The target is a DUF374 domain-containing protein from Pseudomonadota.

Target sequence: MDELQAIESISASMRRIFEKVLVATDVKGTSGTCIYASILLQQSLDRFGGCETVVRGGDGLSDGGVRDMVGVWHGHYWVEGVTSSGTPFLADISADQFGWPSVVVLPLAEARSRYVPGNDEPCGQAVEDETRRMVQALET

Starting nanobody, numbered sequentially along the chain: QLQLVESGGGLVQAGGSMRLSCAASGSVSFIIEGWHRQAPGKQRELVAAIFDDLIIYDDSVKGRFTISRDNTKNTVYLQMNSLKVEDTAVYYCARYLLILGLRTYWGQGTQVTVSS

Predicted complex (target, then binder):
């Protein structure tokens, strides 16, 4: 029954790995790196969490985004999925830049007060572009 | 570049124990390590995985199998206790690069056969 707890455990581990990547590349904070974090998280949840996941996001303007602690909307990427028992959820490992906990795992309906997905095509293109950059970096 | 060599498989009686080893040559940062198995006529399935600070087991092996790592030998182990006939499979070790699963490095596989 605690499928969200299992997702949270994987997400917390991925956040710690993400932080090590930031240190190794001398990047301070998680601002501007949310798509990288979301791709890492999506793949780990899909592979090890027994769930189906996708990266979602928005621009914080007219096409979705995330609301911070004071009600301001921002462009952001995160992960949405469905657990093996069919429970929709949202996971985000870079939410601390908006004043939320660094690891957020919520039932999807509850998450919608903070997260509104934008159009899938621009998000999908951004994910593909970042994935290509990540693969290219591994090959050097 | 990165090469994985499994060892330790073979024939064992039900209720017995066996330890698999997976030695790696070379290294890549930001990896997850794991074991999979493939029984005849079935798809390859995750058995156990080690993250940096988290260990995950398939429910069918919890309490019987233990995954562990020896950093000085760059080797990952799978200790299998209380073996059942249903554990019969080819066991593969894996290293996962965390970018889209594009770089999963697999070992060649080692047969584990559990006889009744």
């Amino acid at each position: 029954m605690d499928e969200l707890q299992a997702i949270e455990s994987i997400s917390a581990s991925m956040r710690r790995i993400f932080e090590k990547v930031l240190v190794a590349t001398d990047v301070k904070g998680t601002s501007g790196t949310c798509i990288y974090a979301s791709i890492l998280l999506q793949q780990s949840l899909d592979r090890f969490g027994g769930c189906e996941t996708v990266v979602r996001g928005g621009d914080g303007l007219s096409d979705g985004g995330v609301r911070d602690m004071v009600g301001v909307w921002h462009g952001h990427y995160w992960v949405e999925g469905v657990t093996s028992s069919g429970t929709p959820f949202l996971a985000d490992i870079s939410a601390d830049q908006f004043g939320w906990p660094s690891v957020v795992v919520l039932p999807l309906a509850e998450a919608r007060s903070r997260y509104v997905p934008g159009n899938d095509e621009p998000c999908g293109q951004a994910v593909e572009d970042e994935t290509r950059r990540m693969v290219q970096a591994l090959e050097t | 570049q990165l090469q994985l060599v499994e060892s330790g498989g073979g024939l064992v009686q039900a209720g017995g124990s066996m330890r698999l080893s997976c030695a790696a040559s070379g290294s890549v940062s930001f990896i997850i390590e794991g074991w999979h198995r493939q029984a005849p006529g079935k798809q390859r399935e995750l058995v156990a995985a080690i993250f940096d600070d988290l260990i995950i087991y398939d429910d069918s092996v919890k309490g019987r199998f233990t995954i562990s790592r020896d950093n000085t030998k760059n080797t990952v182990y799978l200790q299998m206790n209380s073996l059942k006939v249903e554990d019969t499979a080819v066991y593969y070790c894996a290293r996962y690069l965390l970018i889209l699963g594009l770089r999963t490095y697999w070992g060649q596989g080692t047969q584990v056969t559990v006889s009744s």

All structures and changes in binding described here are computed by a model, not measured.

The first variant, D52Y, alters a CDR2 aspartate of the binder that lies against target Ile17 and forms a salt bridge with target Lys20. The computed result for D52Y is weaker binding than that of the parent, the best design so far. The model cannot place the variant with confidence, so its contacts are unknown. Tyrosine is bulky and neutral, and the loss of the charge pairing is a likely cause.

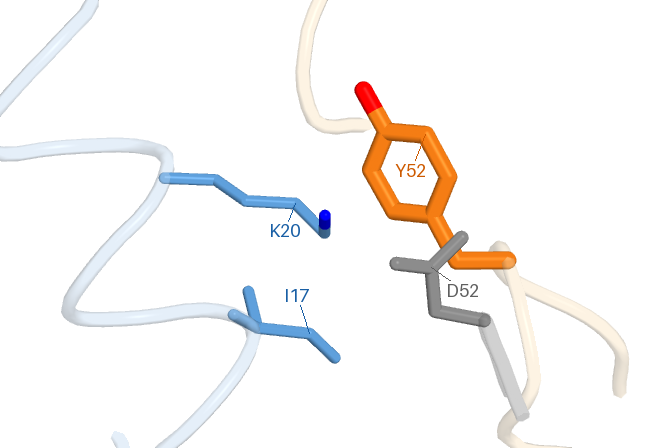
D52Y beside target Ile17 and Lys20, with the old side chain in gray, the new one in orange and target residues in blue. Here and below, any dashes link polar atoms that lie close in one sampled model; the text follows the consensus of the predictions, so the two can differ.

R103K exchanges one positive residue for another in CDR3, where Arg103 forms a salt bridge with target Glu139. With R103K on the binder, predicted affinity roughly matches the parent's. Lys103 finds no lasting partner, and binder Leu102 loses its contact with target Val135, which suggests that neither interaction contributes much. The mutation is not kept.

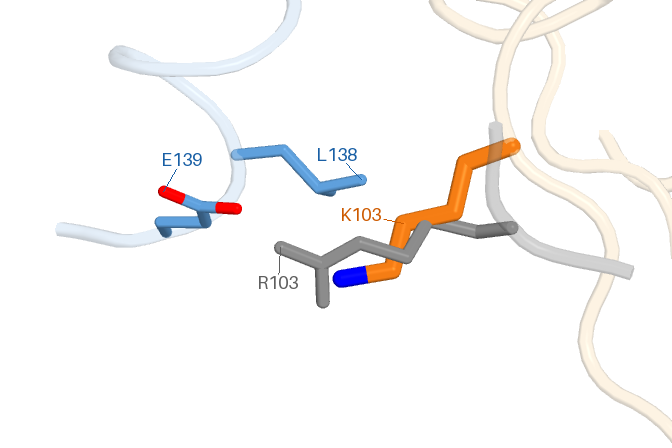
R103K near target Leu138 and Glu139.

I56F puts an aromatic ring in place of a CDR2 isoleucine that rests on target Ile10. Owing to I56F, the modelled interaction is undermined. No reliable pose emerges. Since both side chains are hydrophobic, the difficulty probably lies in the size or shape of the ring.

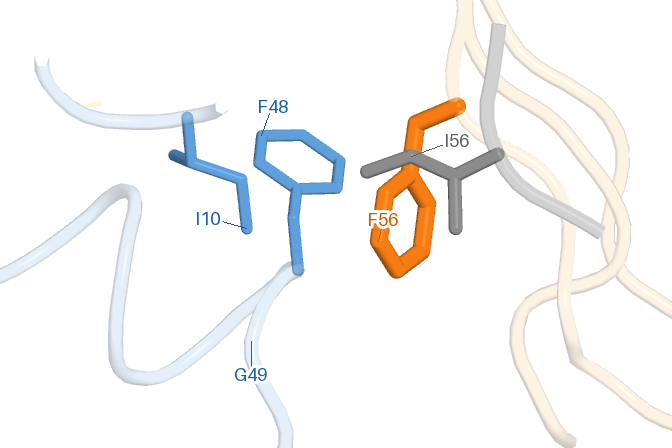
I56F with target Ile10, Phe48 and Gly49.

A49L+I99V enlarges Ala49 of CDR2, which touches target Phe48, and shortens Ile99 of CDR3, which touches target Met134 and Leu138. This pair is predicted to weaken affinity for the target. The geometry of the complex becomes uncertain. Leucine may crowd Phe48, or valine may fall short of its partners, but the two effects cannot be separated.

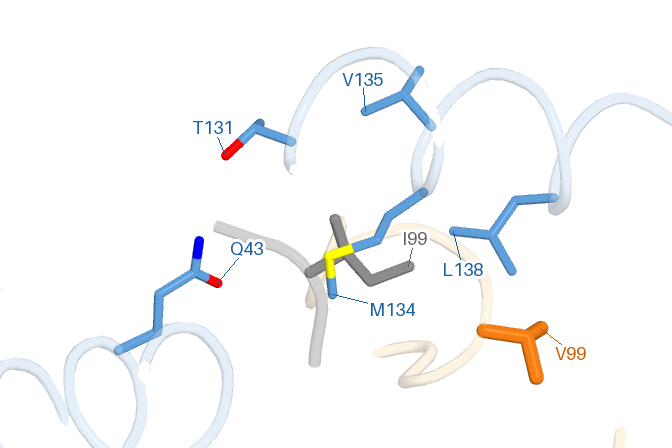
I99V, with the variant laid onto the earlier design's pose, near target Gln43, Met134, Val135 and Leu138.

In CDR1, Ile32 also lies against target Phe48. The mutation evaluated here is I32Y, and the resulting nanobody is predicted to be a far looser binder than the parent. The model finds no convincing way to seat it. A plausible reading is that this nonpolar spot has room for a compact aliphatic group but not for a long ring ending in a hydroxyl.

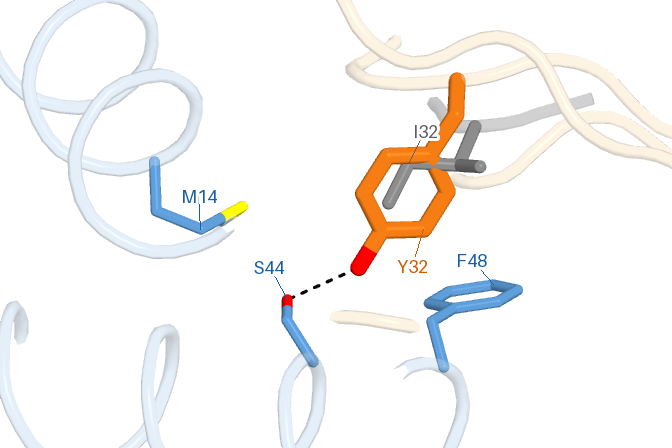
I32Y with target Met14, Ser44 and Phe48.

F51S replaces a CDR2 phenylalanine whose ring spans target Ile10, Ser13, Met14 and Phe48. Computation gives F51S weaker binding to the target. There is no dependable structure to inspect, but a small polar serine would presumably leave this largely hydrophobic patch poorly covered.

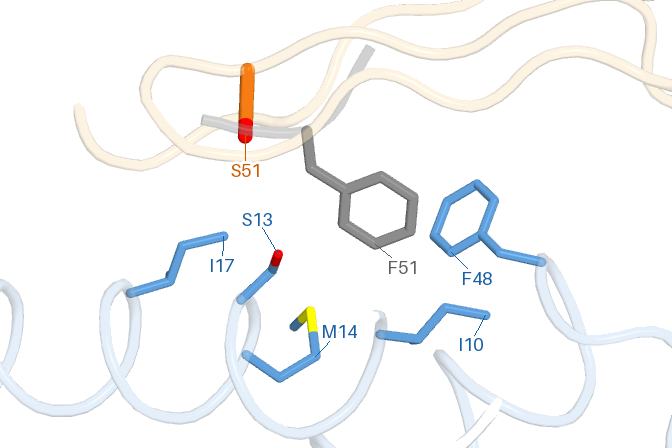
F51S among target Ile10, Ser13, Met14, Ile17 and Phe48.

Y96E introduces an acid into CDR3, where Tyr96 leans on target Arg47 and Phe48. In this variant, predicted affinity is greatly decreased relative to the parent. Although glutamate could in principle pair with Arg47, no trustworthy pose results. One possible explanation is the cost of stripping water from a carboxylate beside the ring of Phe48.

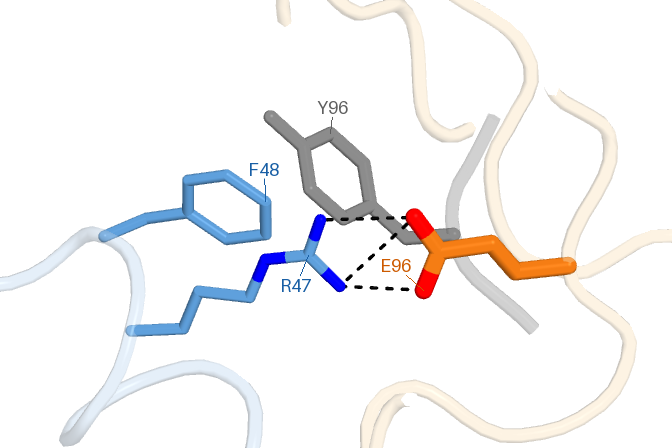
Y96E beside target Arg47 and Phe48.

L98A, again made on the starting design, trims a CDR3 leucine that contacts target Met14 and Leu40. Through L98A, the predicted interaction is reinforced. The backbone of Ala98 forms a hydrogen bond with target Tyr36. Binder Leu102 leaves target Val135, settles against Leu40 and Ser44, and makes a backbone hydrogen bond to Arg47. The smaller side chain appears to let the loop reseat, gaining more than it gives up. This variant becomes the parent.

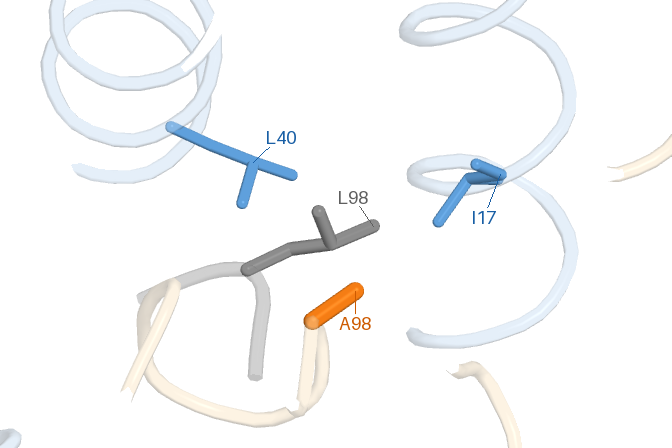
L98A, with the old binder laid onto the new pose, near target Ile17 and Leu40.

F51L puts an aliphatic side chain in place of the CDR2 ring that touches target Ile10, Ser13, Met14 and Phe48. The mutation is expected to improve affinity for the target. Of those partners Leu51 keeps only Phe48, while its binder neighbour Asp52 gains a salt bridge with target Arg16. Taken with the serine result, this suggests that the position needs hydrophobic character, and that less bulk lets the adjacent charges meet. F51L is carried forward.

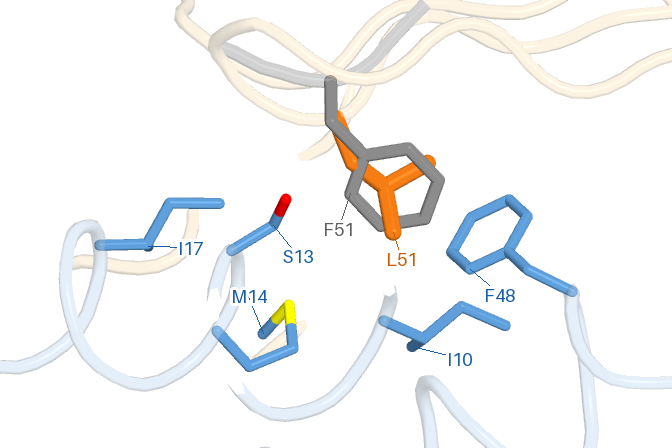
F51L among target Ile10, Ser13, Met14, Ile17 and Phe48.

Leu100 of CDR3 began against target Gln43 but touches target Leu138 in the current parent. The variant under evaluation is L100A, and it is modelled as a tighter binder than the parent. Alanine still reaches Leu138. Binder Ile99 gains contact with target Val21, while binder Arg103 loses its contact with Leu138. A methyl group seems sufficient here, and removing the rest may ease the fit of the loop. L100A joins the parent.

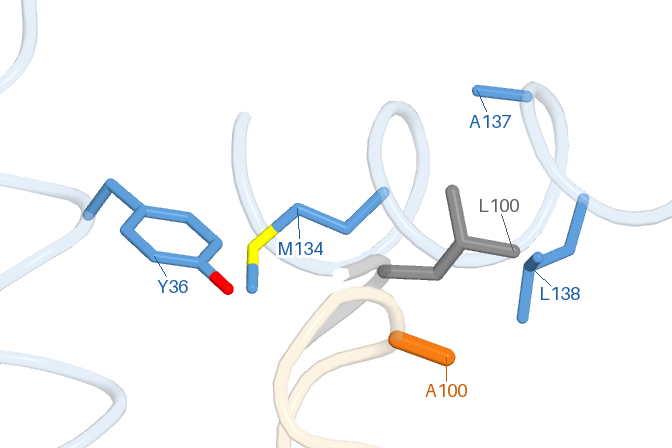
L100A with target Tyr36, Met134, Ala137 and Leu138.

L54R places a positive charge where Leu54 of CDR2 covers target Ser9, Ile10 and Ser13. Weaker binding is computed for L54R. Arginine touches Ser9 and forms a hydrogen bond with it, but no longer covers Ile10 or Ser13. The new polar bond probably does not repay the lost packing, and leucine stays.

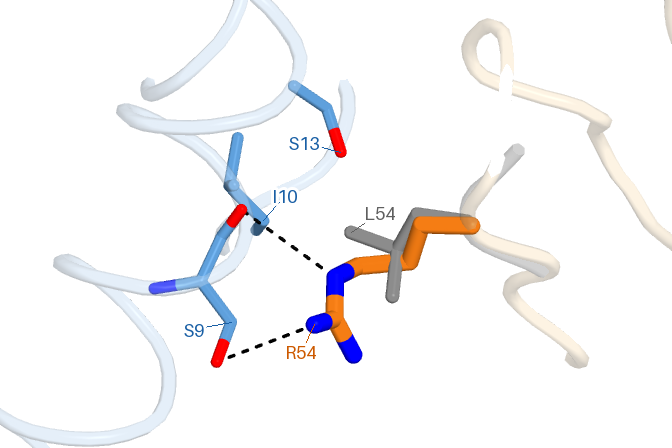
L54R beside target Ser9, Ile10 and Ser13.

Y96F removes only the hydroxyl from binder Tyr96, whose partner is now target Phe48. With Y96F in place, computed affinity is about level with the parent's. Phe96 touches target Arg47 as well as Phe48, binder Leu51 reaches target Ile10, and binder Leu102 rests against Arg47. The hydroxyl appears dispensable, and the added contacts bring no clear benefit. The parent keeps tyrosine.

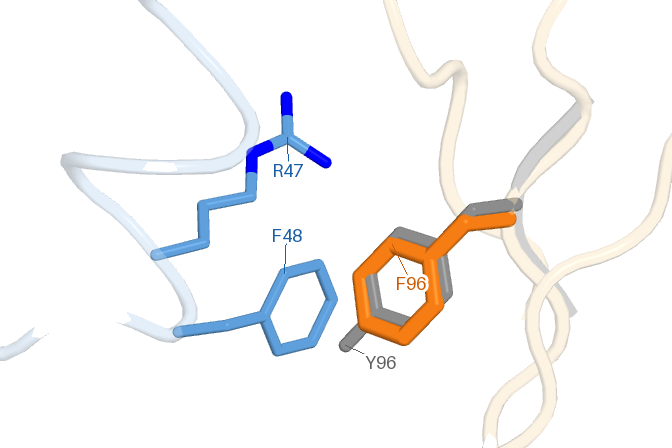
Y96F beside target Arg47 and Phe48.

D52I substitutes a hydrocarbon for binder Asp52, which now forms salt bridges with target Arg16 and Lys20 and touches Ile17. As a result of D52I, the predicted interaction is severely undermined. Isoleucine touches the same residues but cannot pair with their charges. Binder Leu54 also loses target Ser13, and binder Ile99 loses target Val21. As with tyrosine, the likely lesson is that filling this space does not make up for the missing negative charge.

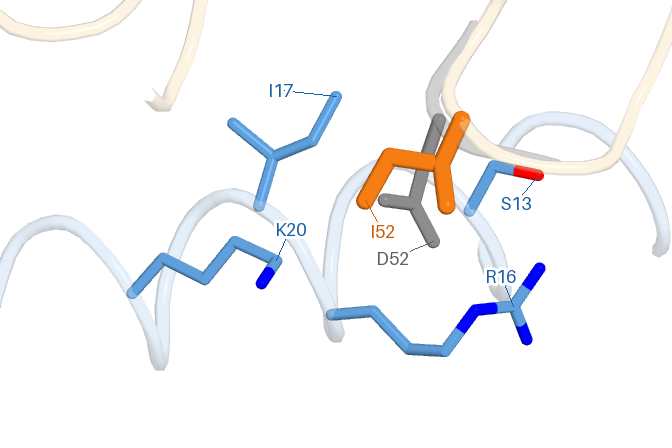
D52I with target Ser13, Arg16, Ile17 and Lys20.

F30V+R103H changes Phe30 in CDR1 and Arg103 in CDR3, neither of which has a persistent target contact in the current parent. Together, the mutations improve predicted affinity for the target. Val30 nestles against target Lys20 and Val21, His103 meets target Leu138, and the backbone of binder Ile99 gains a hydrogen bond to target Tyr36. Both smaller residues may suit the adjusted interface, though neither can be credited alone. Both are carried forward.

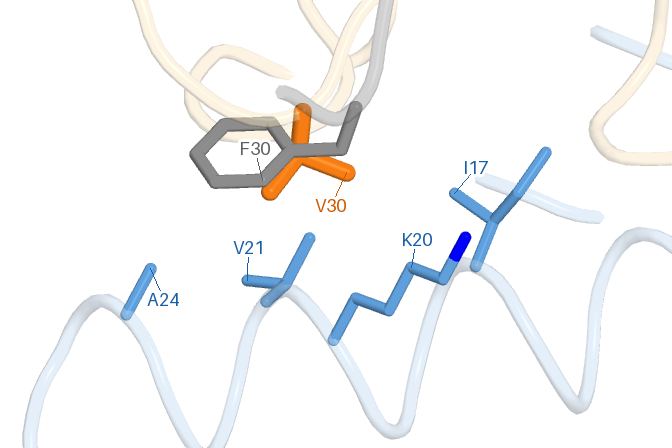
F30V near target Ile17, Lys20, Val21 and Ala24.

Binder Tyr96 still rests on target Phe48. This time it is Y96N that is evaluated, and the nanobody is predicted to bind about as tightly as the parent. Asparagine trades the Phe48 contact for a hydrogen bond to target Arg47, apparently an even exchange. A ring therefore seems unnecessary, which points to charge as the trouble with glutamate, although that mutation was made on an earlier parent. Tyrosine is retained.

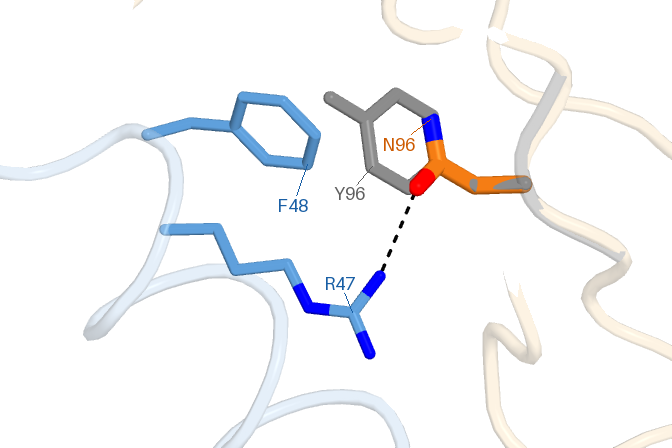
Y96N beside target Arg47 and Phe48.

L54A+I99G cuts back binder Leu54, which covers target Ser9, Ile10 and Ser13, and binder Ile99, whose backbone bonds to target Tyr36. The calculation for this pair gives weaker binding to the target. Ala54 only grazes Ser9 and Ser13, and Gly99 merely brushes target Val21 and Tyr36, though binder Leu102 gains packing against target Arg47. Lost cover over Ile10, a more flexible CDR3, or both could be responsible. Neither mutation is kept.

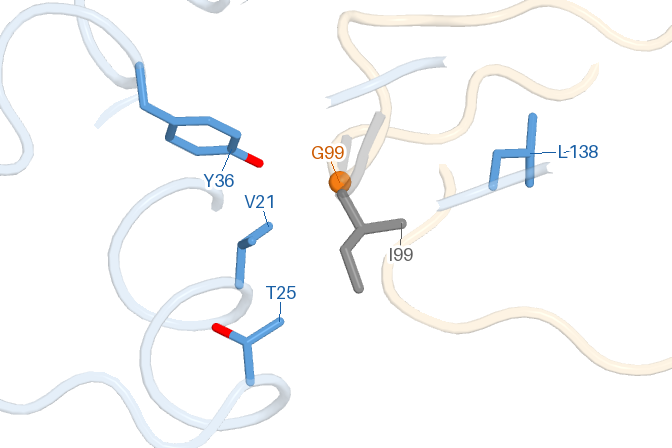
I99G near target Val21, Thr25, Tyr36 and Leu138.

G101S adds a small side chain to a CDR3 glycine that only skims target Tyr36, Ile39, Leu40, Gln43, Arg47 and Met134. For this variant, expected affinity is close to that of the parent. Ser101 lies against Met134. There seems to be room for serine but little to gain from it, and glycine remains.

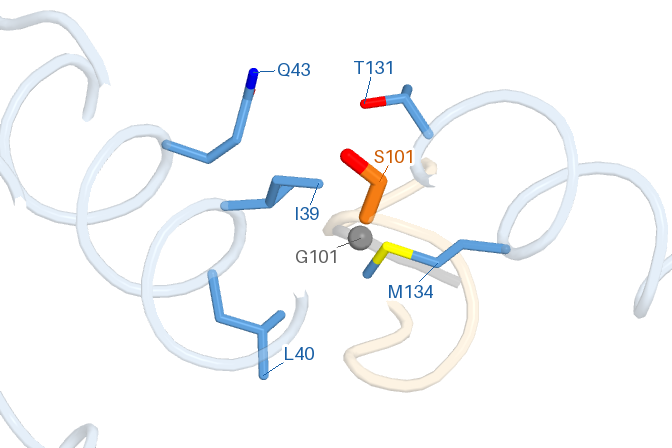
G101S among target Ile39, Leu40, Gln43, Thr131 and Met134.

A100S adds a hydroxyl to binder Ala100, which touches target Leu138. With A100S, the modelled interaction is essentially undisturbed. Serine keeps the same contact, suggesting that small size matters more than polarity at this position. The parent is unchanged.

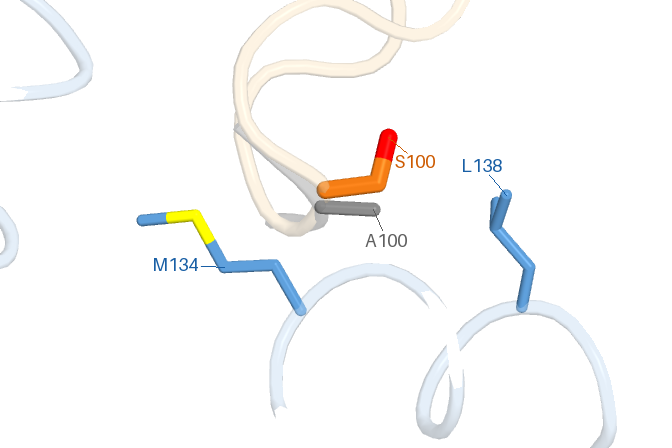
A100S beside target Met134 and Leu138.

The best design overall is F30V+F51L+L98A+L100A+R103H. Its interface is modelled with confidence, and it is predicted to bind far better than the starting nanobody.

Final sequence: QLQLVESGGGLVQAGGSMRLSCAASGSVSVIIEGWHRQAPGKQRELVAAILDDLIIYDDSVKGRFTISRDNTKNTVYLQMNSLKVEDTAVYYCARYLAIAGLHTYWGQGTQVTVSS

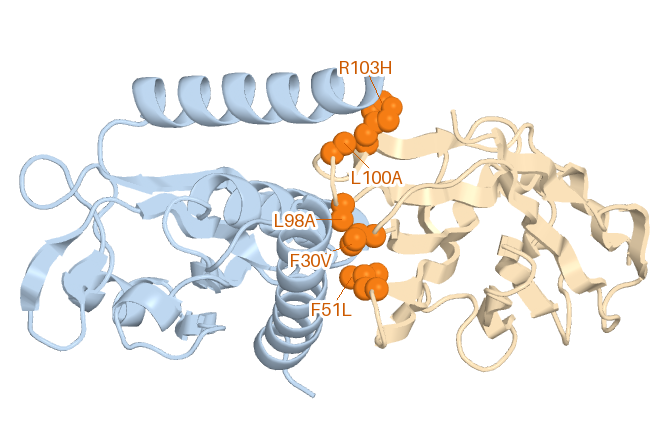
The whole final complex, with the target in pale blue, the binder in pale orange and the side chains that differ from the start as orange spheres.

Against this target, the predictions favor a binder that surrounds target Phe48 with hydrophobic side chains of fitting size, supplied here by Ile32, Leu46, Ala49, Leu51 and Tyr96. At binder position 51, leucine is preferred to phenylalanine, and phenylalanine to serine. Position 96 accepts neutral tyrosine, phenylalanine or asparagine. Glutamate there and tyrosine at position 32 are strongly disfavored.

In CDR2, the predictions favor aspartate at position 52, facing target Arg16 and Lys20, over a hydrophobic or aromatic residue. Binder Asp53 also pairs with Arg16, though it is never varied. Aliphatic Leu54 and Ile56 cover target Ile10, and arginine at 54 or phenylalanine at 56 is best avoided.

In CDR3, the predictions favor small side chains in place of leucine: alanine at 98, and alanine or serine at 100. In the preferred arrangement, the loop's backbone forms hydrogen bonds with target Tyr36 and Arg47, and binder Leu102 lies against target Leu40, Gln43 and Ser44. Binder Val30 and His103, favored as a pair, extend the contact to target Lys20, Val21 and Leu138.